# Tuning a helical minibinder against a putative pre-16S rRNA nuclease

The starting design was an 89-residue minibinder that laid two helices against a putative pre-16S rRNA nuclease from Pseudomonadota.

Target sequence: MPISNPEQLPTTGKIIAFDVGSKTVGLALSDKSRTIASPLKTLKREKWTKDKEIIRQIIEKELVTCAVVGLPLNMMGEETPQTKSCISFAMNVEEAMGIPVLLWDERLSTVSATNALFEQRQGRQTRASKKDIKAQVDSVAAAIFLQAVLEGLRFRGGF

Starting binder: QEEEEEEEEEEGRERLRMLIRLLFALYEKYRNLFYRLKRASGEGRKRLKKELEALMKEITELQEELVVAYLEMIQRREEREKRKRERDR

Predicted starting complex, target first:
Amino acid sequence: MPISNPEQLPTTGKIIAFDVGSKTVGLALSDKSRTIASPLKTLKREKWTKDKEIIRQIIEKELVTCAVVGLPLNMMGEETPQTKSCISFAMNVEEAMGIPVLLWDERLSTVSATNALFEQRQGRQTRASKKDIKAQVDSVAAAIFLQAVLEGLRFRGGF
Amino acid sequence: QEEEEEEEEEEGRERLRMLIRLLFALYEKYRNLFYRLKRASGEGRKRLKKELEALMKEITELQEELVVAYLEMIQRREEREKRKRERDR
Repeated sequence: MPISNPEQLPTTGKIIAFDVGSKTVGLALSDKSRTIASPLKTLKREKWTKDKEIIRQIIEKELVTCAVVGLPLNMMGEETPQTKSCISFAMNVEEAMGIPVLLWDERLSTVSATNALFEQRQGRQTRASKKDIKAQVDSVAAAIFLQAVLEGLRFRGGF
Repeated sequence: QEEEEEEEEEEGRERLRMLIRLLFALYEKYRNLFYRLKRASGEGRKRLKKELEALMKEITELQEELVVAYLEMIQRREEREKRKRERDR
């Protein structure tokens, strides 16, 4: 069962974050000391049996000990169909990888803000496809979400 | 030298922490306004909708500031790591 209390997380090892969308999953990874979150990649969602092998390889390679999944609650803090999909994803990760998964309140995603700033920075210098820009946006949004988690954990019961 | 780089990183994280705390405070204000809107009618409801729209604009602007702050912090970290690898060659 996914957890909602950060104090239940192991205190060592890297944290992986998942920003779960309908067609993609943005991935971010903490460093070993859990001070900095970095974008990792964005996966195009396929069947879970295929997606889980990619995720398993990352978790094993990077020595990840726990994960965080963002919950896109509505502004009232209530679950939506999108929230239920994210919880299901978190349960799948916990079952397949055998690591604790923290659910984190992500009522307002930074995806739109990130996308706007990335389009500004790209300007007319590159002709990167829309898919490439969106992949960068999703993984960066996941990293910002994970960074917020890391800072929140430091305040609430700290690493 | 390494101590100065750690201080720089900590200052970047402190800025992010301040922005995150402010953003969550605005989220809570939004939630409270939305509860009041649910109970309101007539002109009171219209006024609260306008307040909520203004608050959402503030939240959006702060989210953009957070993204900029994060990207700047990561860029500086990447530049420091690149310089270290070049020095170790």

Helix 1 ran from the target's Ile36 and Glu151 toward its Leu108 and Met76. Helix 2 rested on the target's Ala113, Leu117 and Ile144, with binder Tyr70 hydrogen-bonded to the backbone of target Ala37.

All structures and binding effects here were computed, and none was measured. Every mutation was made in the binder, on the best design so far, called the parent sequence.

## 1. Positions 13, 31 and 64

Lysine went in place of Arg13, histidine in place of Arg31 and arginine in place of Glu64. Arg13 had touched target Thr35, Ile36 and Glu151 near Arg154, Arg31 had neighboured target Arg107, and Glu64 had touched target Ala113. The predicted interface was about as stable as before, so the parent stayed. The binder shifted, and both like-charge pairings disappeared without net benefit.

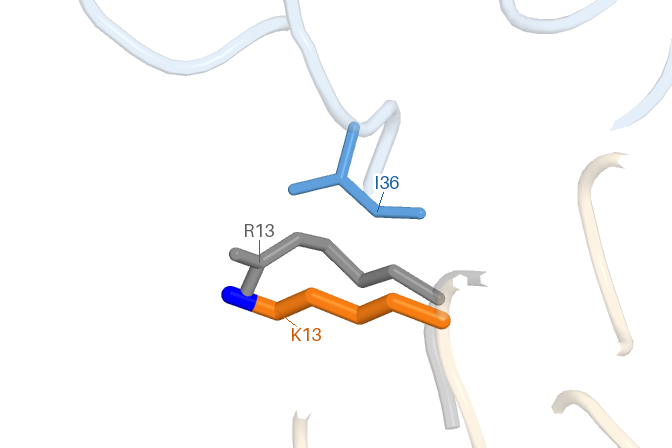
Lysine in place of Arg13 by target Ile36, with the old side chain gray, the new one orange and the target blue. Dashes in these pictures mark polar contacts in a single prediction; the discussion ignores those that don't recur across predictions.

## 2. Position 13

Lysine in place of Arg13, near target Arg154, was tried alone. This variant was predicted to bind more tightly and became the parent sequence. Lys13 touched only target Ile36, and in the shifted pose binder Arg21 formed a salt bridge with target Glu151. Reduced repulsion may have helped, a gain the other two mutations had apparently offset.

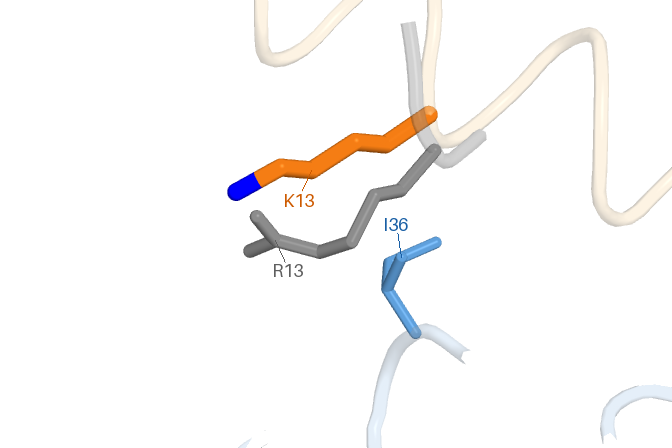
Lysine in place of Arg13, with target Ile36.

## 3. Position 31

Glutamate went in place of Arg31, which lay near target Arg107. Predicted engagement was impaired, and the mutation was dropped. Glu31 did form a salt bridge with Arg107, but the binder shifted and lost packing on target Leu108 and Pro39, perhaps outweighing an exposed ion pair.

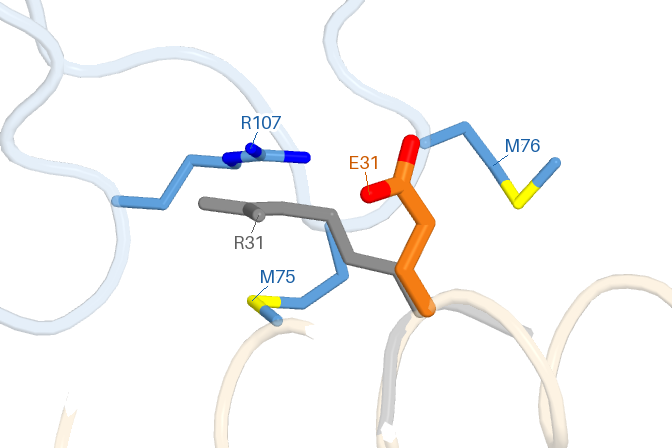
Glutamate in place of Arg31, with target Met75, Met76 and Arg107.

## 4. Positions 21, 23 and 38

Glutamine replaced Arg21, phenylalanine replaced Leu23 and tyrosine replaced Lys38. Respectively, these had paired with target Glu151, grazed target Ile144 and touched target Met76. The modelled interface was far less stable, and the parent stayed. No reliable binding arrangement emerged, so lost charge and added bulk both remained suspects.

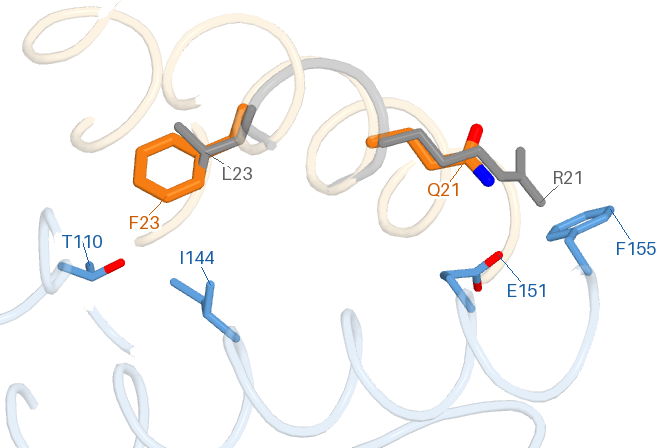
Glutamine and phenylalanine in place of Arg21 and Leu23, with target Ile144 and Glu151.

## 5. Position 17

Alanine went in place of Arg17, which touched target Ile36, paired with Glu151 and lay near Arg154. The variant was predicted to bind about as tightly and was not kept. In a shifted pose, Ala17 touched only target Glu151. Losing attraction and repulsion together may have balanced out.

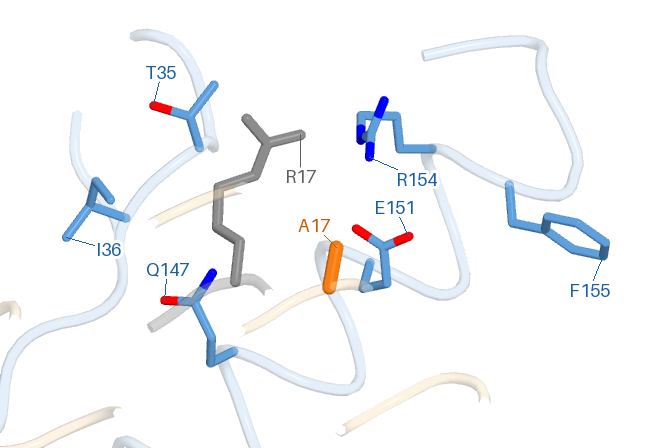
Alanine in place of Arg17, with target Ile36, Glu151 and Arg154.

## 6. Positions 20, 56 and 63

Threonine replaced Ile20, glutamine replaced Met56 and glutamate replaced Gln63. Ile20 had rested on target Ile144, Gln147 and Ala148, Met56 had grazed target Leu108, and Gln63 had touched target Thr110. Predicted engagement was enhanced, and all three were carried forward.

Glu63 hydrogen-bonded to the backbone of target Thr110 and Val111 and the side chains of Thr110 and Thr114. A carboxylate suits the start of a helix, where backbone amides lack partners, making this a plausible but unisolated cause. Thr20 kept target Gln147 and Ala148, while Gln56 hardly reached the target.

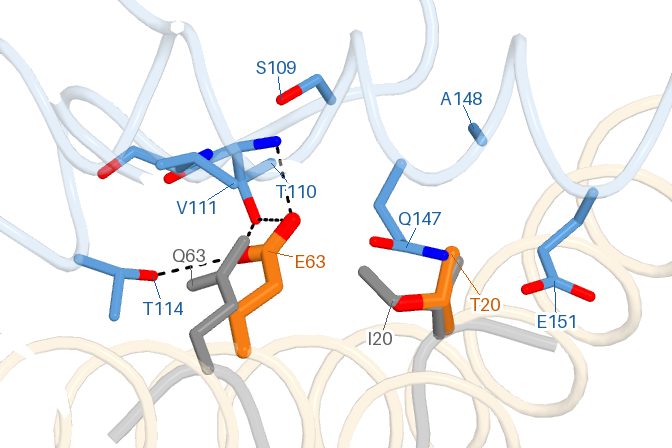
Glutamate and threonine in place of Gln63 and Ile20, with target Thr110, Val111, Thr114 and Ala148.

## 7. Positions 27 and 68

Arginine went in place of Tyr27, which touched target Leu108 and Ser109, and lysine in place of Val68, which touched target Phe118. Predicted stability was about the same, so the parent stayed. Both newcomers kept those contacts, probably through their hydrocarbon stems.

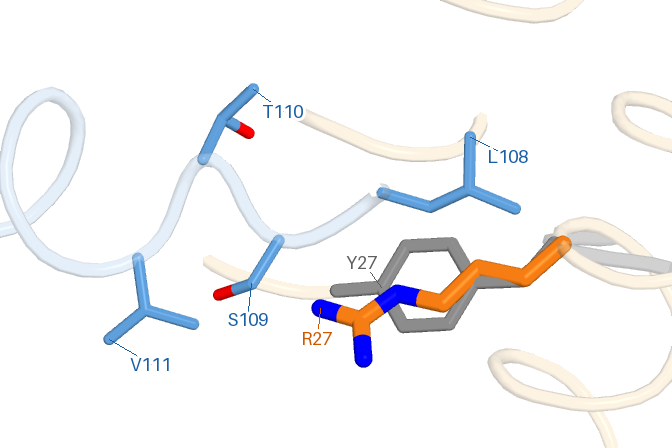
Arginine in place of Tyr27, with target Leu108 and Ser109.

## 8. Position 28

Arginine went in place of Glu28, which had no lasting target contact. The variant was expected to bind as tightly as the parent and was not kept. Arg28 also found no partner, which probably made the charge reversal harmless.

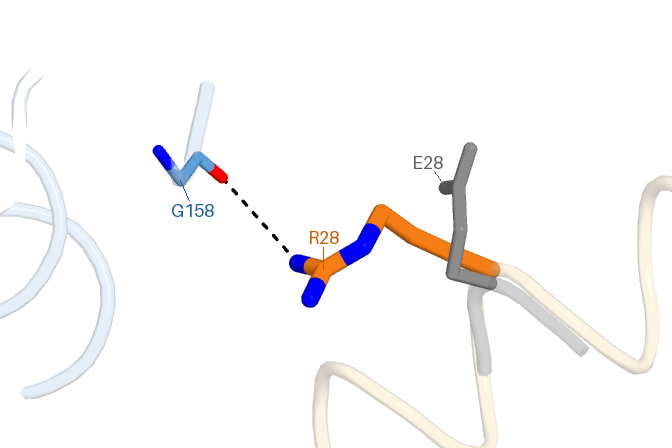
Arginine in place of Glu28, with target Gly158.

## 9. Positions 21 and 66

Lysine replaced Arg21, the partner of target Glu151, and histidine replaced Leu66, which lay on target Ile144. Predicted engagement was severely impaired, and both were dropped. As the binder shifted, Lys21 met target Phe155 without a salt bridge, and the more polar His66 only brushed Ile144. Either loss could have mattered.

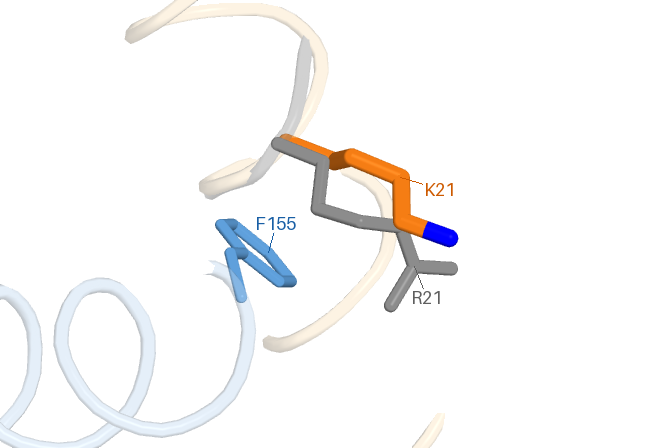
Lysine in place of Arg21, with target Phe155.

## 10. Positions 13 and 63

Valine went in place of Lys13, beside target Ile36, and methionine in place of Glu63, hydrogen-bonded around target Thr110. The computed interface was less stable, so the parent stayed. Val13 still touched Ile36, while Met63 lay on target Ala113 and Ile144 in a shifted pose. The missing hydrogen bonds were the likelier cause.

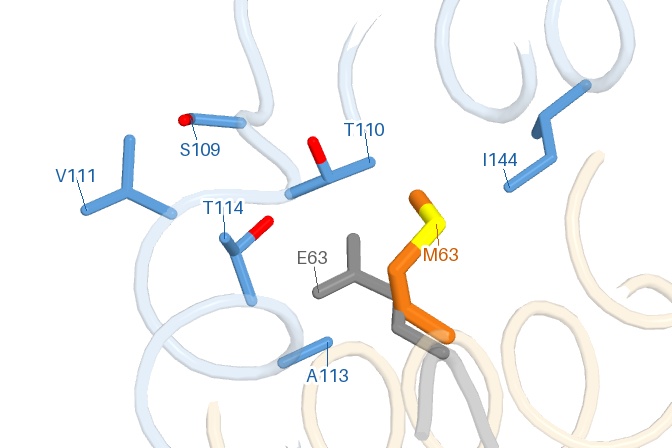
Methionine in place of Glu63, with target Thr110, Ala113 and Ile144.

## 11. Positions 27, 63 and 67

Phenylalanine replaced Tyr27, and glutamine replaced both Glu63 and Val67. Tyr27 had touched target Leu108 and Ser109, Glu63 had bonded around target Thr110, and Val67 had covered target Phe118 and Val140. The variant was predicted to bind far more loosely and was dropped. Phe27 kept only Leu108, Gln67 kept only Val140, and Gln63 lost the hydrogen bonds. Removing the carboxylate and putting an amide on a hydrophobic patch may both have hurt.

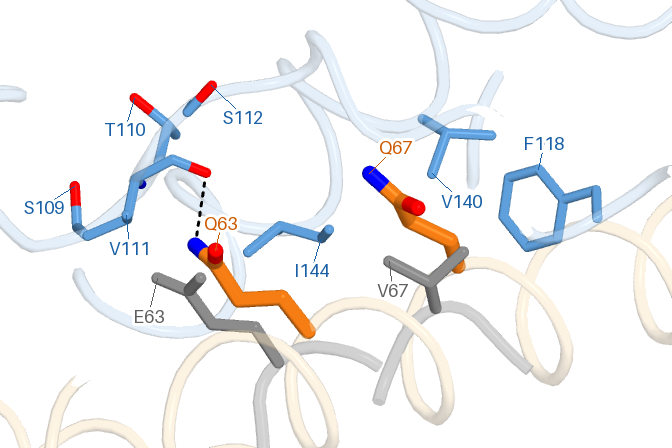
Glutamine in place of Glu63 and Val67, with target Thr110, Phe118 and Val140.

## 12. Position 73

Phenylalanine went in place of Met73, which rested on target Ser38. Predicted engagement was impaired, and the parent stayed. Phe73 scarcely reached Ser38, suggesting that a rigid ring fitted this strand less well than flexible methionine.

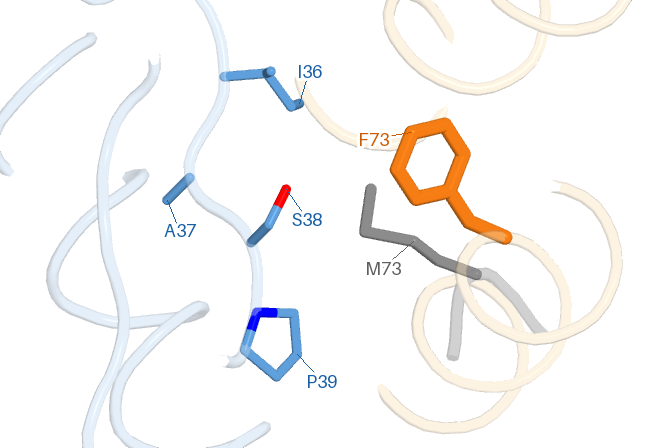
Phenylalanine in place of Met73, with target Ala37, Ser38 and Pro39.

## 13. Positions 64, 70 and 75

Arginine replaced both Glu64 and Gln75, and tryptophan replaced Tyr70. Glu64 had paired with target Arg121, Tyr70 had nestled among target Pro39, Val140, Ala143 and Ile144, and Gln75 had lacked a regular partner. The modelled interface was far less stable, and the variant was dropped. It found no dependable pose, possibly through repulsion from Arg121 or crowding by tryptophan.

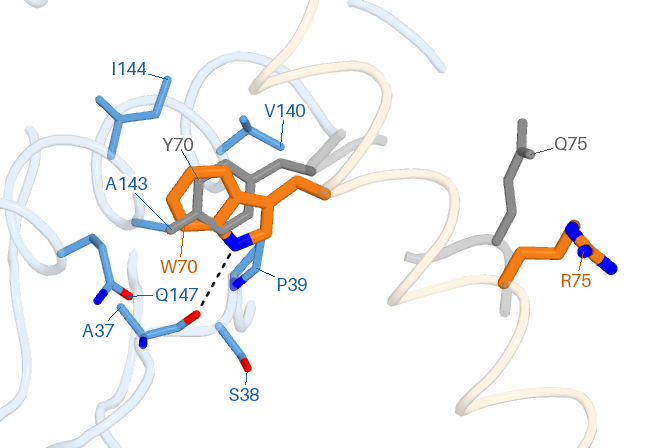
Tryptophan and arginine in place of Tyr70 and Gln75, with target Pro39, Val140 and Ile144.

## 14. Position 27

Methionine went in place of Tyr27, which touched target Leu108 and Ser109. Predicted binding was about as tight, and the parent stayed. Met27 still lay on Leu108, so an aromatic ring seemed unnecessary.

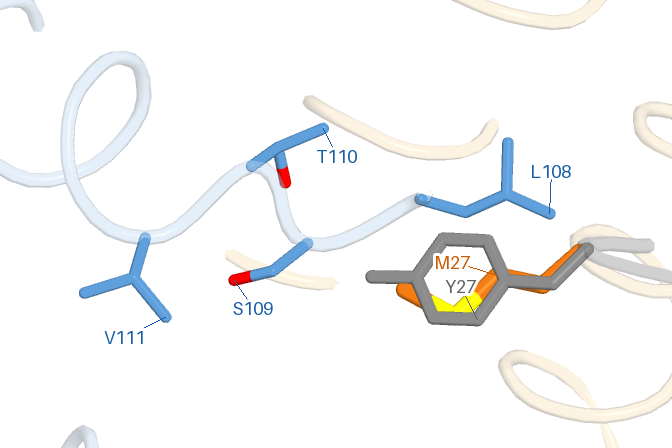
Methionine in place of Tyr27, with target Leu108 and Ser109.

## 15. Positions 68 and 74

Arginine replaced Val68, on target Phe118, and tryptophan replaced Ile74, on target Pro39 and Gln136. Predicted engagement was impaired, and both were dropped. Trp74 added contact with target Val140, but Arg68 left Phe118 and approached target Arg121. Repulsion or the bulkier ring could have been responsible.

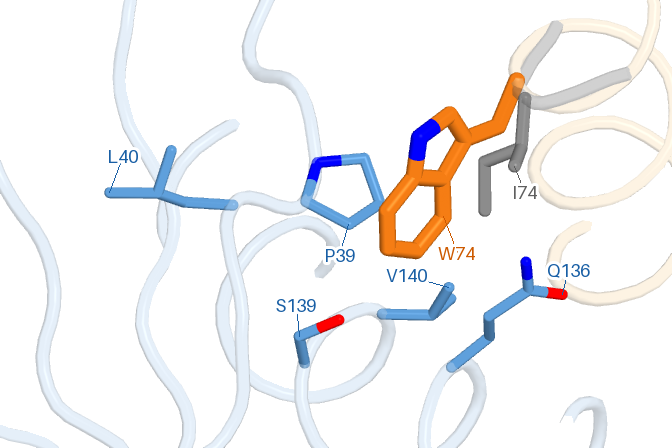
Tryptophan in place of Ile74, with target Pro39, Gln136 and Val140.

## 16. Positions 17, 67 and 78

Serine replaced Arg17, alanine replaced Val67 and tyrosine replaced Glu78. Respectively, these had paired with target Glu151, covered target Phe118 and Val140, and skimmed target Gln136. Predicted stability fell sharply, and the parent stayed. No trustworthy pose was found. Since position 17 had earlier tolerated alanine, lost packing at 67 was a reasonable suspect.

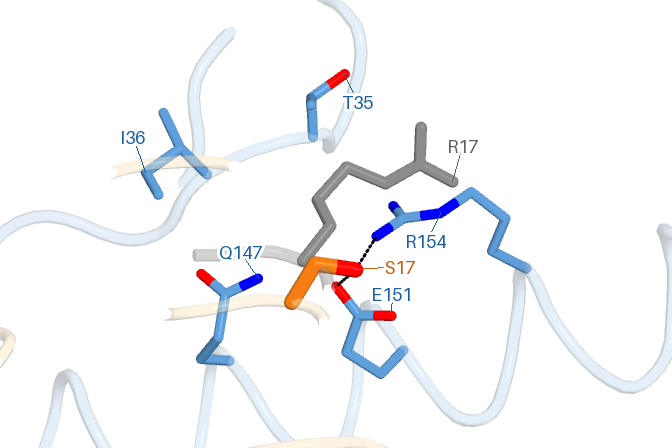
Serine in place of Arg17, with target Ile36, Glu151 and Arg154.

## 17. Positions 21, 59 and 66

Histidine replaced Arg21, leucine replaced Ile59 and methionine replaced Leu66. Respectively, these had paired with target Glu151, brushed target Thr110 and touched target Ile144. The variant was predicted to bind far more loosely and was dropped. Leu59 and Met66 kept similar contacts, while His21 hardly reached Glu151, pointing tentatively to the lost salt bridge.

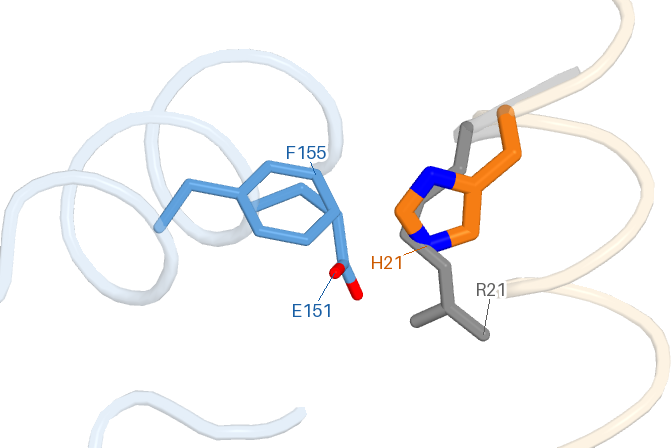
Histidine in place of Arg21, with target Glu151 and Phe155.

## 18. Positions 24 and 27

Leucine went in place of Phe24, on target Ala148, and arginine in place of Tyr27, on target Leu108 and Ser109. Predicted engagement was enhanced, and both were kept. Both held their packing, Arg27 hydrogen-bonded to Ser109, and binder Tyr70 gained hydrogen bonds to target Ala37 and Gln147. Arg27 had brought no gain alongside Lys68, so the smaller leucine may have let the helices settle, though it was never tested alone.

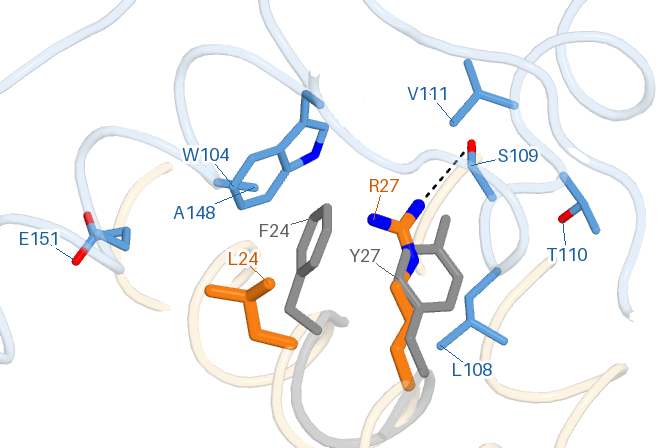
Arginine and leucine in place of Tyr27 and Phe24, with target Leu108, Ser109 and Ala148.

## What the predictions favored

The best design carried Lys13, Thr20, Leu24, Arg27, Gln56 and Glu63. Its modelled interface was confident, and its predicted binding far exceeded that of the starting design.

Final binder: QEEEEEEEEEEGKERLRMLTRLLLALREKYRNLFYRLKRASGEGRKRLKKELEALQKEITELEEELVVAYLEMIQRREEREKRKRERDR

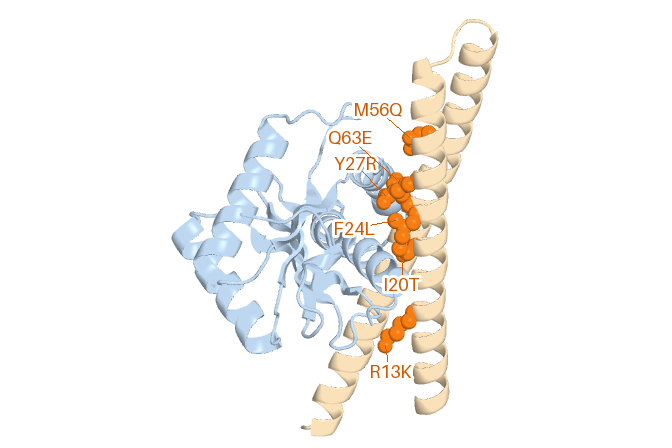
The final complex, with the target pale blue, the binder pale orange and side chains changed from the start as orange spheres.

The predictions favored two polar anchors on the binder: glutamate at 63, capping the target helix that begins at Thr110, and arginine at 21, pairing with target Glu151. Every variant that replaced either fared worse, although always alongside other mutations.

Hydrophobic packing came from binder Leu66 on target Ile144, Val67 on target Phe118 and Val140, and Tyr70 between target Pro39 and Ile144. Lysine was preferred to arginine at 13, and leucine at 24 worked together with arginine at 27. Binder positions 17, 27 and 28 tolerated change.

The predictions argued against phenylalanine at 73 and against glutamate at 31, despite its salt bridge. Less certainly, they discouraged tryptophan at 70 or 74, polar side chains at 66 or 67, a smaller one at 67, and arginine close to target Arg121.